# Fitting an Antibody to a DUF3168 Protein

This site on a DUF3168 domain-containing protein from Rhodobacterales poses a mixed chemical problem. Its helices present nonpolar patches near charged side chains, while its glycine-rich loops expose polar backbone. A binder must cover the nonpolar surface and replace the hydrogen bonds that polar groups lose when water is displaced.

Target: MADGYVTATMAGLIAALLADPGVTGIVGDRVVDEPGEGIGFPYIRLGRLEPVADDTDGTLGALVQAGLVVHSRPGQSGGRVEAARICEAIQAGLHRSETLICDGFTVVDVEVQTWAVDRARDGKSYEGRVALTVRLSA

Starting antibody Fv: VH: EVQLQQSGPDLVKPGASVKISCKTSGYTFTYYLIHWVKQSHGKSLEWIGGIATRNGITSYNQKFKDKATMTVDKSSSTGYMELRSLTSEDSAVYYCTRGMGSEDNEDDGEYWGQGTLVTVSS VL: DIQMTQTTSSLSASLGDRVTITCSASQGIKSYLNWYQQKPDGTVKLLIYYASELESGVPSRFSGSGSGTDYSLTISNLEPEDIATYYCQQGLKYPLTFGGGTKLEIK

A model of the two together, with the target as the first chain:
């Protein structure tokens, strides 16, 4: 399996989300691979990224299984609505995207599989988890 | 308190360039996008583009892609927009804005600079 | 590009009146709609986002409604400080686009 599938998918997903006003209108510039200490809420981080070989007809390829994690800490009257709106915006922007670019590869398909919002372990915030696949060919 | 302080007005000649600054304070610069908006006298607002301040990724209105260049300087928490090959049609007030991002407190709204008047005359 | 239309360019009303300003989009914008106030001195301030959400610090006499392509801003109990031009703006996709504005004057 060629190197670079994960790196190209990471960079592509971050760029695509930052170019989507439905997403940035809620999370601003806070789309990151690794959040630093003191990152403000809400934000989106990359979750697990796992390439699986997907070679077809003599062409090298991969299916990259990717997670995006939405972190939301609503105010005293808030709940899971903010996290849900962010997950919906991610789905609207990425599901069957024709504009996602992963440098060095052809993006064949992007599919948002599912998403869900749960209260985080800290009892104060909500986590939205979006599962998607990016099909790449070399 | 969130503040966006723009550079002062410019009177410039056709064909020249101008670089407008947008100095920000009162918030974490790399958490929010900076957008630029044009308003010609007596007319509506036009979005020029936006820049992600953490990594410099830009999105331009196609109308302005060959006219404007947006940059940021993270060390000074300042956004810039350069307009080139100026004509009389570029005479306008230009605003920078901090794009909306929601934190769990009262500082997460959208904020606008005071505007910078650019006048292009022969 | 999504065009935003405010058919009323100017309104006059009396203090205490209820005023409604309308805005339509050339296609559905899924409530990604902001309302802005621009004072005569050029100061611009966000009033309403996501069609109906009141921005922090904005008086409760402002409200927004609508869906799909048709949206409105309502100001109840008009006050002198409400003299301004009001713009709608869609935030669904780039380029972000604004309506032509509705100038509100108080008799």
């Amino acid at each position: 399996m060629a190197d670079g599938y994960v790196t190209a998918t990471m960079a592509g997903l971050i760029a695509a989300l930052l170019a989507d006003p439905g997403v940035t209108g809620i999370v601003g510039d806070r789309v990151v691979d690794e959040p630093g200490e003191g990152i403000g809420f809400p934000y989106i981080r990359l979750g697990r990224l796992e390439p699986v070989a997907d070679d077809t007809d003599g062409t090298l390829g991969a299916l990259v299984q990717a997670g995006l994690v939405v972190h939301s800490r609503p105010g005293q009257s808030g709940g899971r609505v903010e996290a849900a709106r962010i997950c919906e915006a991610i789905q609207a922007g990425l599901h069957r995207s024709e504009t996602l670019i992963c440098d060095g590869f052809t993006v064949v398909d992007v599919e948002v599989q599912t998403w869900a919002v749960d209260r985080a372990r800290d009892g104060k915030s909500y986590e939205g988890r979006v599962a998607l696949t990016v099909r790449l060919s070399a | 308190e969130v503040q966006l302080q723009q550079s002062g007005p410019d009177l410039v000649k056709p064909g020249a360039s101008v670089k407008i600054s947008c100095k920000t304070s009162g918030y974490t610069f790399t958490y929010y996008l900076i957008h630029w908006v044009k308003q010609s006298h007596g007319k509506s607002l036009e979005w020029i583009g936006g820049i992600a301040t953490r990594n410099g990724i830009t999105s331009y209105n196609q109308k302005f892609k060959d006219k404007a260049t947006m940059t940021v300087d993270k060390s000074s928490s300042t956004g810039y927009m350069e307009l080139r090959s100026l004509t009389s049609e570029d005479s306008a007030v230009y605003y920078c804005t901090r794009g909306m991002g929601s934190e769990d407190n009262e500082d997460d709204g959208e904020y606008w600079g005071q505007g910078t008047l650019v006048t292009v005359s022969s | 590009d999504i065009q935003m239309t405010q058919t009323t360019s100017s309104l006059s009303a009396s203090l205490g009146d209820r005023v409604t300003i309308t805005c339509s989009a050339s296609q559905g914008i899924k409530s990604y709609l902001n309302w802005y106030q621009q004072k005569p001195d050029g100061t611009v301030k966000l009033l309403i986002y996501y069609a109906s959400e009141l921005e922090s610090g904005v008086p409760s006499r402002f409200s927004g409604s609508g869906s799909g392509t048709d949206y409105s801003l309502t100001i109840s109990n008009l006050e002198p400080e409400d003299i301004a031009t009001y713009y709608c703006q869609q935030g669904l996709k780039y380029p972000l686009t604004f309506g032509g504005g509705t100038k509100l004057e108080i008799k």

Numbering is sequential along each chain. Antibody residues carry the label VH or VL, and unlabelled residues belong to the target. All structures, and all gains, losses and ties, are computed estimates rather than measurements. Each trial is compared with the baseline, the best design so far.

## Trial 1: VH G101D, VH S102T and VH D104E

In CDR-H3, VH S102 hydrogen-bonds with I26, R30 and E82 and rests on P42. VH G101 grazes I26, G28 and R30, while VH D104 brushes F41 and R73. The predicted verdict is a large loss.

No reliable binding pose emerges. Added negative charge near E82 or crowding may be responsible, but the edits cannot be separated.

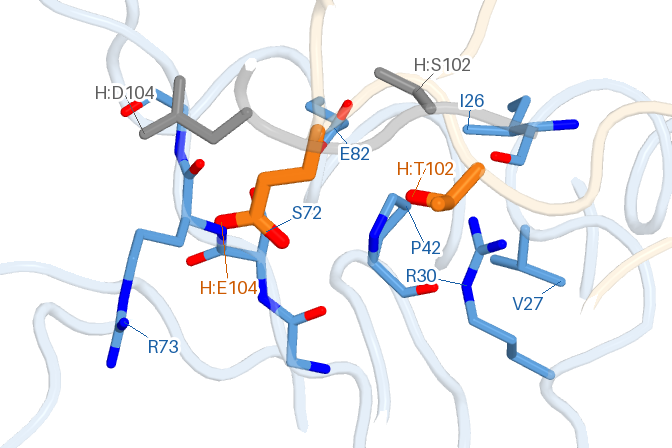
VH S102T and VH D104E are overlaid on the baseline pose near I26, R30, R73 and E82, with old side chains gray, new ones orange and target residues blue. Here and below, any dashes link polar atoms that lie close in one sampled model; the description keeps to bonds found in a majority of the models.

## Trial 2: VH R54K

VH R54, in CDR-H2, makes a backbone hydrogen bond to D29. The prediction is that lysine renders the antibody far less potent at binding.

The variant cannot be placed with confidence. Since lysine preserves the charge, arginine's reach or its hydrogen-bonding guanidinium group probably matters.

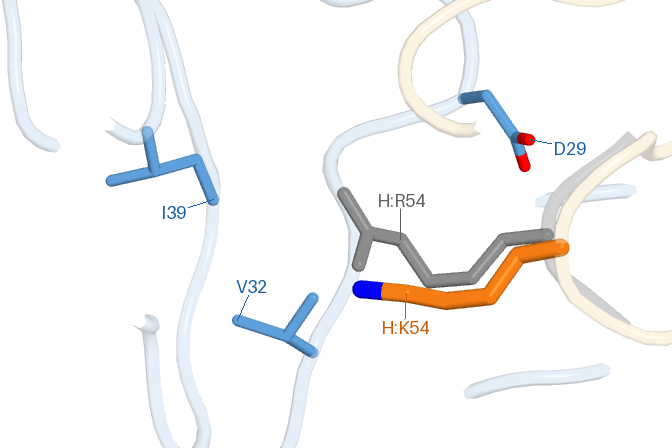
VH R54K is overlaid on the baseline pose beside D29, V32 and I39.

## Trial 3: VL G91S and VL L96M

In CDR-L3, VL G91 lightly touches P21 and G22, and VL L96 packs against P21. In this variant, modelled recognition is far poorer than in the baseline.

Its contacts are uncertain. A polar hydroxyl or a more flexible methionine might fit poorly against the proline ring.

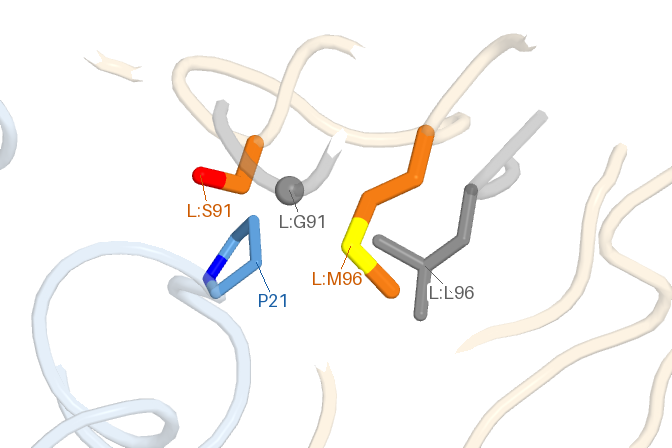
VL G91S and VL L96M are shown with P21.

## Trial 4: VH Y32K, VH G101S and VL Y94V

VH Y32, in CDR-H1, skims D29 and R30, and VH G101 skims I26, G28 and R30. VL Y94 lies against A19 and P21. By prediction, the variant binds far less strongly.

No dependable pose is found. Valine may cover the helix too sparsely, although either VH edit could contribute.

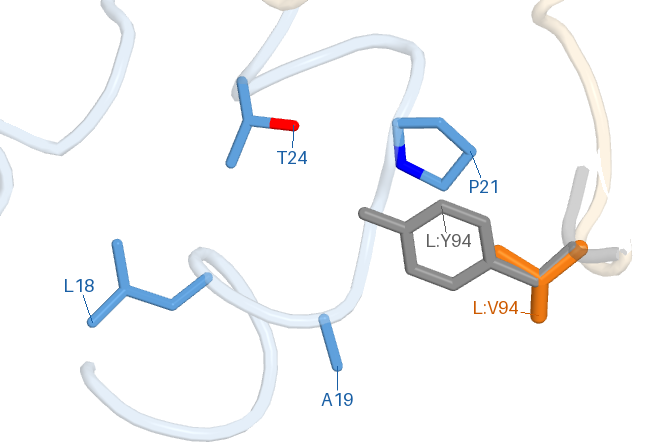
VL Y94V is overlaid on the baseline pose near A19 and P21.

## Trial 5: VL Y94L

This edit changes only the CDR-L3 tyrosine covering A19 and P21. The computed verdict is a large loss, so the starting design remains the baseline.

The binding geometry is unresolved, but hydrophobicity alone appears insufficient. Aromatic rings stack well against proline, and branched leucine offers no comparable face.

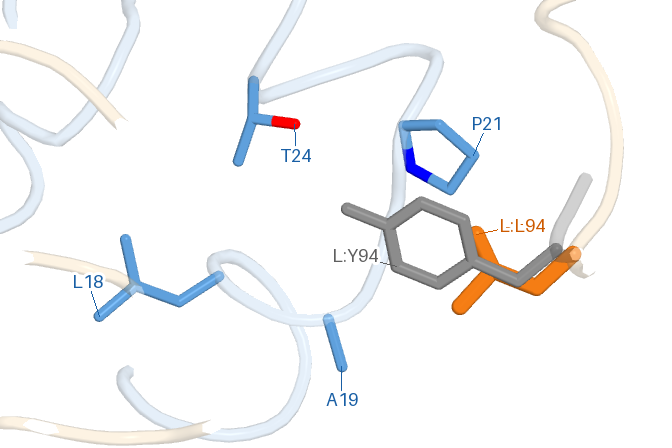
VL Y94L is overlaid on the baseline pose near L18, A19, P21 and T24.

## Trial 6: VH M100L and VL G91A

VH M100, in CDR-H3, makes glancing contact with T24, G25 and G28, as VL G91 does with P21 and G22. The edits are predicted to make the antibody a more potent binder, and both enter the baseline.

VH L100 now packs against G25, whereas VL A91 remains peripheral. Leucine plausibly fits the surface that glycine leaves open, though either edit could supply the gain.

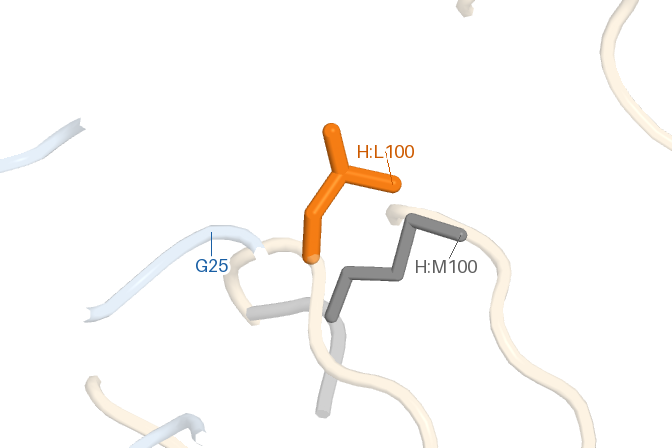
VH M100L is shown with G25.

## Trial 7: VH N55L

VH N55, in CDR-H2, just reaches the nonpolar I14 and L18. In the leucine variant, predicted recognition improves, and the edit is kept.

Leucine touches the same residues only lightly, but neighbouring VH R54 gains a salt bridge with D29 and a hydrogen bond to the V31 backbone. The benefit may therefore come indirectly, through a better-positioned arginine.

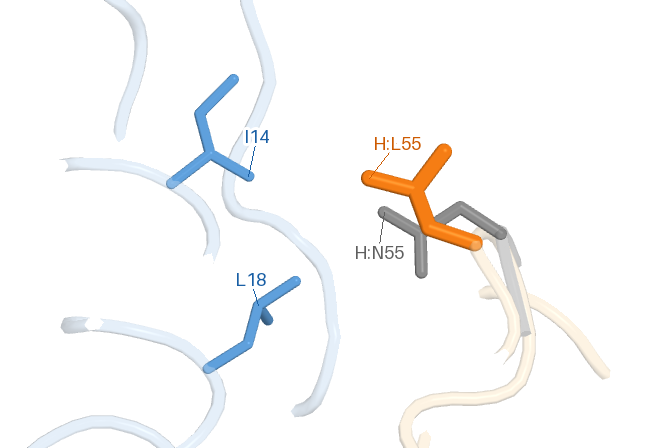
VH N55L is shown with I14 and L18.

## Trial 8: VL Y32H and VL Y50H

VL Y32 in CDR-L1 rests on G22, and VL Y50 in CDR-L2 on R85. The modelled variant seems to bind about as strongly as the baseline and is not adopted.

Both histidines retain only faint contact, suggesting that the packing of these tyrosines contributes little.

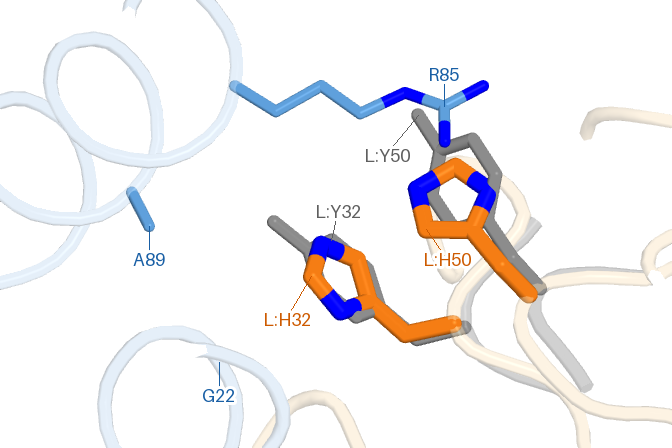
VL Y32H and VL Y50H are shown with G22, R85 and A89.

## Trial 9: VH Y32R and VL L96D

VH Y32 borders D29 and R30, while VL L96 presses on P21. The predicted verdict is a large loss.

No trustworthy complex results. Burying a carboxylate against proline is probably costly, and the new arginine might also repel R30.

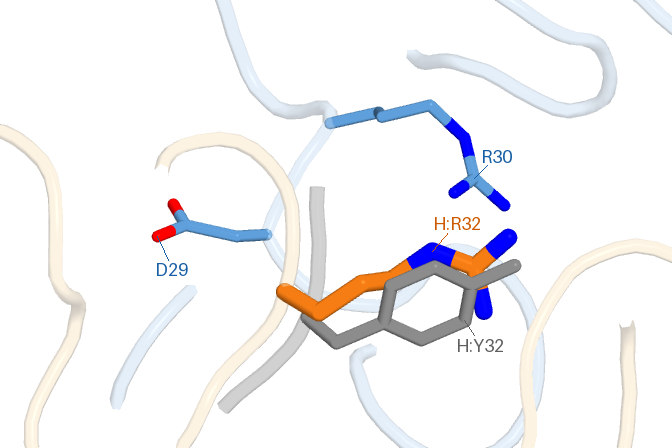
VH Y32R is overlaid on the baseline pose beside D29 and R30.

## Trial 10: VH D104N

In the baseline, VH D104 hydrogen-bonds with the F41 backbone. The neutral amide is expected to leave binding about equally potent, so the baseline stands.

Asparagine keeps a backbone bond with F41, bonds to E82 and the R73 backbone, and packs against P74. These new contacts yield no clear gain, perhaps because shedding water offsets them.

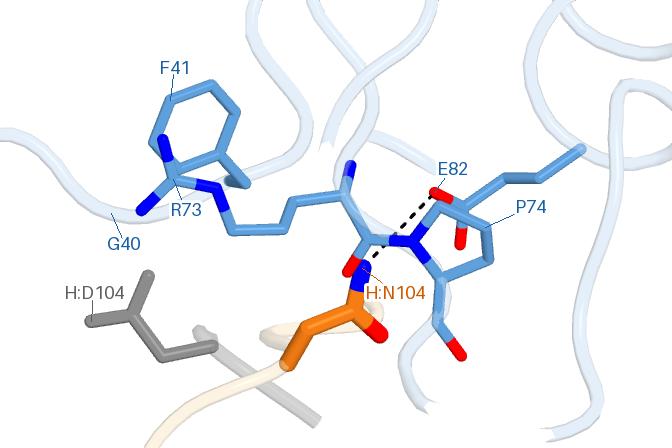
VH D104N is shown with F41, R73, P74 and E82.

## Trial 11: VH Y31G, VH L33P and VL Y94F

In CDR-H1, VH Y31 packs against R30 and I39 and hydrogen-bonds with D29, R30 and G38, while VH L33 covers T24, G28 and D29. VL Y94 covers A19 and P21. Computed recognition is poorer in this variant.

VH G31 keeps only the backbone bonds to D29 and R30, VH P33 loses T24, and VL F94 preserves its packing. VH R54 also loses its bonds to D29, and VH S102 its bond to I26. A less well seated CDR-H1 is one possible cause.

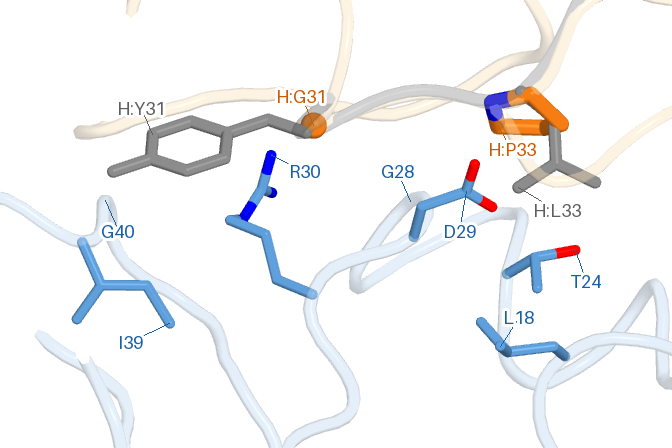
VH Y31G and VH L33P are shown with T24, G28, D29, R30 and I39.

## Trial 12: VH T53R and VH S102L

VH T53, in CDR-H2, bonds to D29 through both backbone and side chain. VH S102 bonds with I26 and R30 and touches P42. The modelled variant seems to bind less strongly.

The pose shifts, with VH L102 meeting G25 and I26. VH R53 keeps only its backbone bond, and the VH R54 salt bridge disappears. A looser hold on D29 may outweigh the new packing.

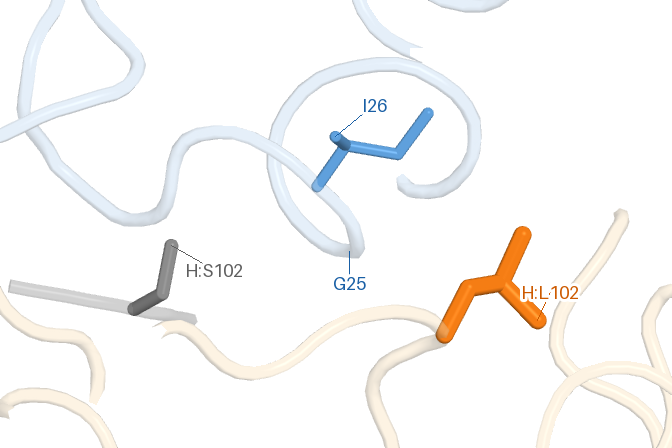
VH S102L is shown with G25 and I26, with the old binder overlaid on the new pose.

## Trial 13: VH L100I and VL Y94F

VH L100 sits against G25, and VL Y94 against A19 and P21. The computed verdict is a large loss.

Phenylalanine keeps its packing, but isoleucine scarcely reaches G25. The VH R54 salt bridge and the VH S102 bond to I26 vanish. Both are also lost in trial 11, so the missing tyrosine hydroxyl is a suspect alongside isoleucine's branching.

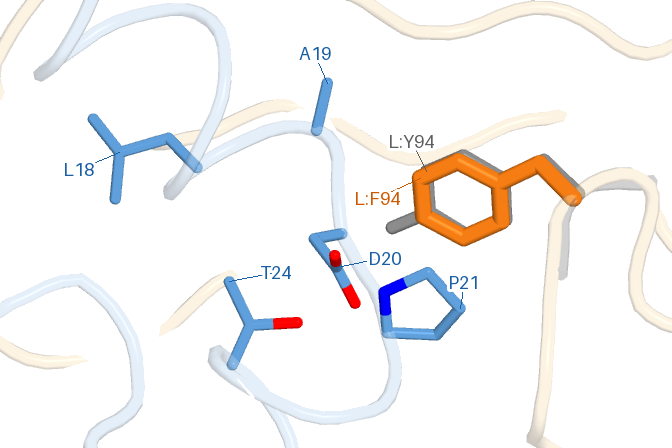
VL Y94F is shown with A19, D20, P21 and T24.

## Trial 14: VH R54H and VH N105A

VH R54 engages D29 and the V31 backbone. VH N105, in CDR-H3, bonds to the R73 backbone and rests on P74. The edits are predicted to render the antibody a far less potent binder.

Histidine retains only the backbone bond to D29, alanine makes no lasting contact, and VH L100 loses its packing against G25. Short, mostly neutral histidine probably cannot replace arginine, though alanine may share the blame.

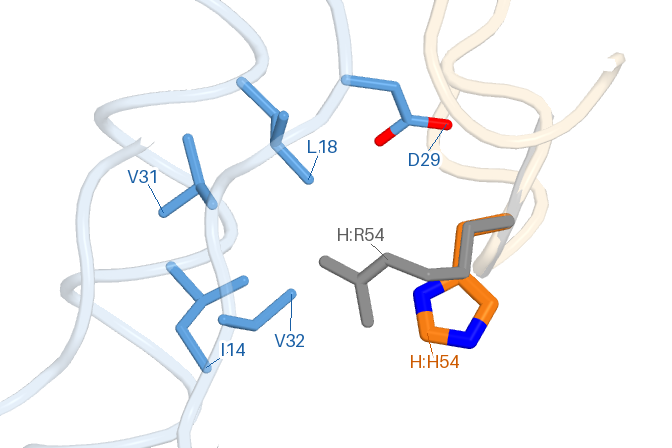
VH R54H is shown with D29, V31 and V32.

## Trial 15: VH G101P, VH D104N and VL E53V

VH G101 grazes T24, G25, I26 and G28, and VH D104 bonds with the F41 backbone. VL E53, in CDR-L2, forms a salt bridge with R85. Predicted recognition improves, and all three edits join the baseline.

VH P101 only brushes G25, but VH L100 extends its packing to I26 and G28. VH N104 packs against P74 and bonds to E82. VL V53 gives up the salt bridge, and backbone bonds from VH Y31 to R30 and VH S102 to I26 are lost. Proline may reshape the loop favorably. Its effect is not isolated, but VH D104N alone is neutral.

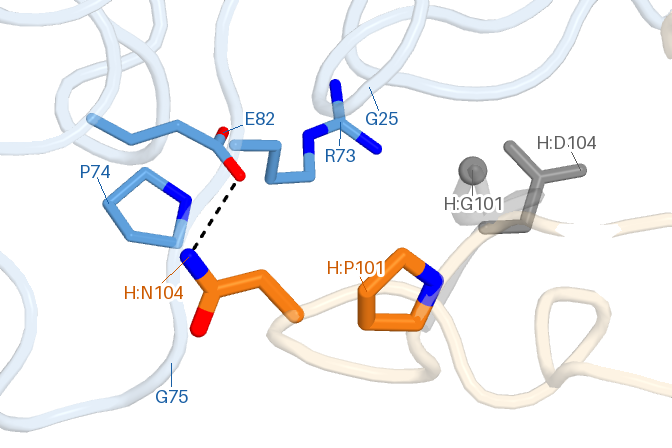
VH D104N and VH G101P are shown with G25, P74 and E82, with the old binder overlaid on the new pose.

## Trial 16: VH A52G and VH S59G

In CDR-H2, VH A52 packs against L18, and VH S59 just reaches A19. By prediction, the variant binds far less strongly, and it is discarded.

Its placement is uncertain. The glycines may loosen the loop while removing the methyl group that meets L18.

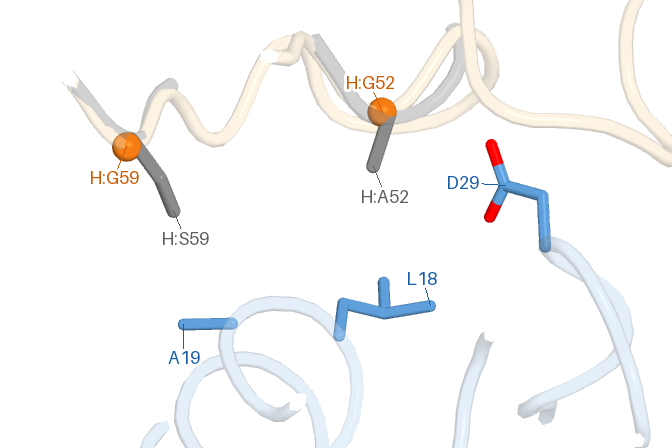
VH A52G and VH S59G are overlaid on the baseline pose near L18, A19 and D29.

## What the target wants

The best design comes from trial 15 and is predicted to bind far better than the start. It carries VH N55L, VH M100L, VH G101P, VH D104N, VL E53V and VL G91A.

Final design: VH: EVQLQQSGPDLVKPGASVKISCKTSGYTFTYYLIHWVKQSHGKSLEWIGGIATRLGITSYNQKFKDKATMTVDKSSSTGYMELRSLTSEDSAVYYCTRGLPSENNEDDGEYWGQGTLVTVSS VL: DIQMTQTTSSLSASLGDRVTITCSASQGIKSYLNWYQQKPDGTVKLLIYYASVLESGVPSRFSGSGSGTDYSLTISNLEPEDIATYYCQQALKYPLTFGGGTKLEIK

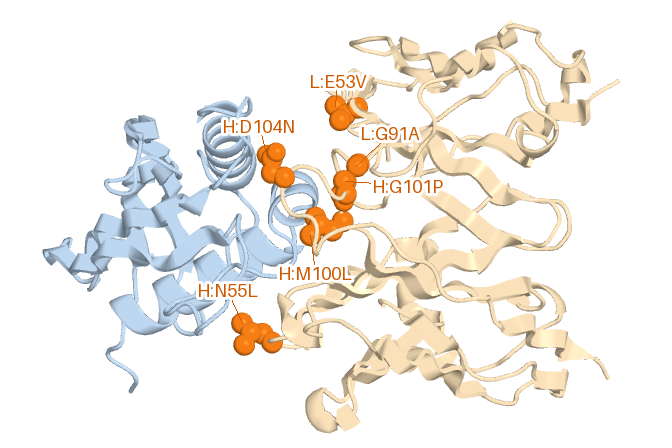
The final complex shows the target in pale blue, the binder in pale orange and the changed side chains as orange spheres.

Around D29 and its neighbouring loops, the predictions favor a polar network: arginine at VH 54, a small hydroxyl side chain at VH 53 and tyrosine at VH 31. Along the stretch from I14 to G28, they favor nonpolar cover from VH L33, VH A52, VH I57 and VH L100, with VH L55 at the edge and VL Y94 and VL L96 against P21.

In CDR-H3, they favor VH P101 in combination with a neutral amide at VH 104 facing E82. In that arrangement, VH E103 pairs with R85 despite lying near E82, VH D108 pairs with R30, and the VL E53 salt bridge appears dispensable.

The predictions argue against weakening the hold on D29, placing charge against P21 or trimming CDR-H1 and CDR-H2 contacts to glycine. Even chemically similar replacements for VH R54 and VL Y94 appear risky.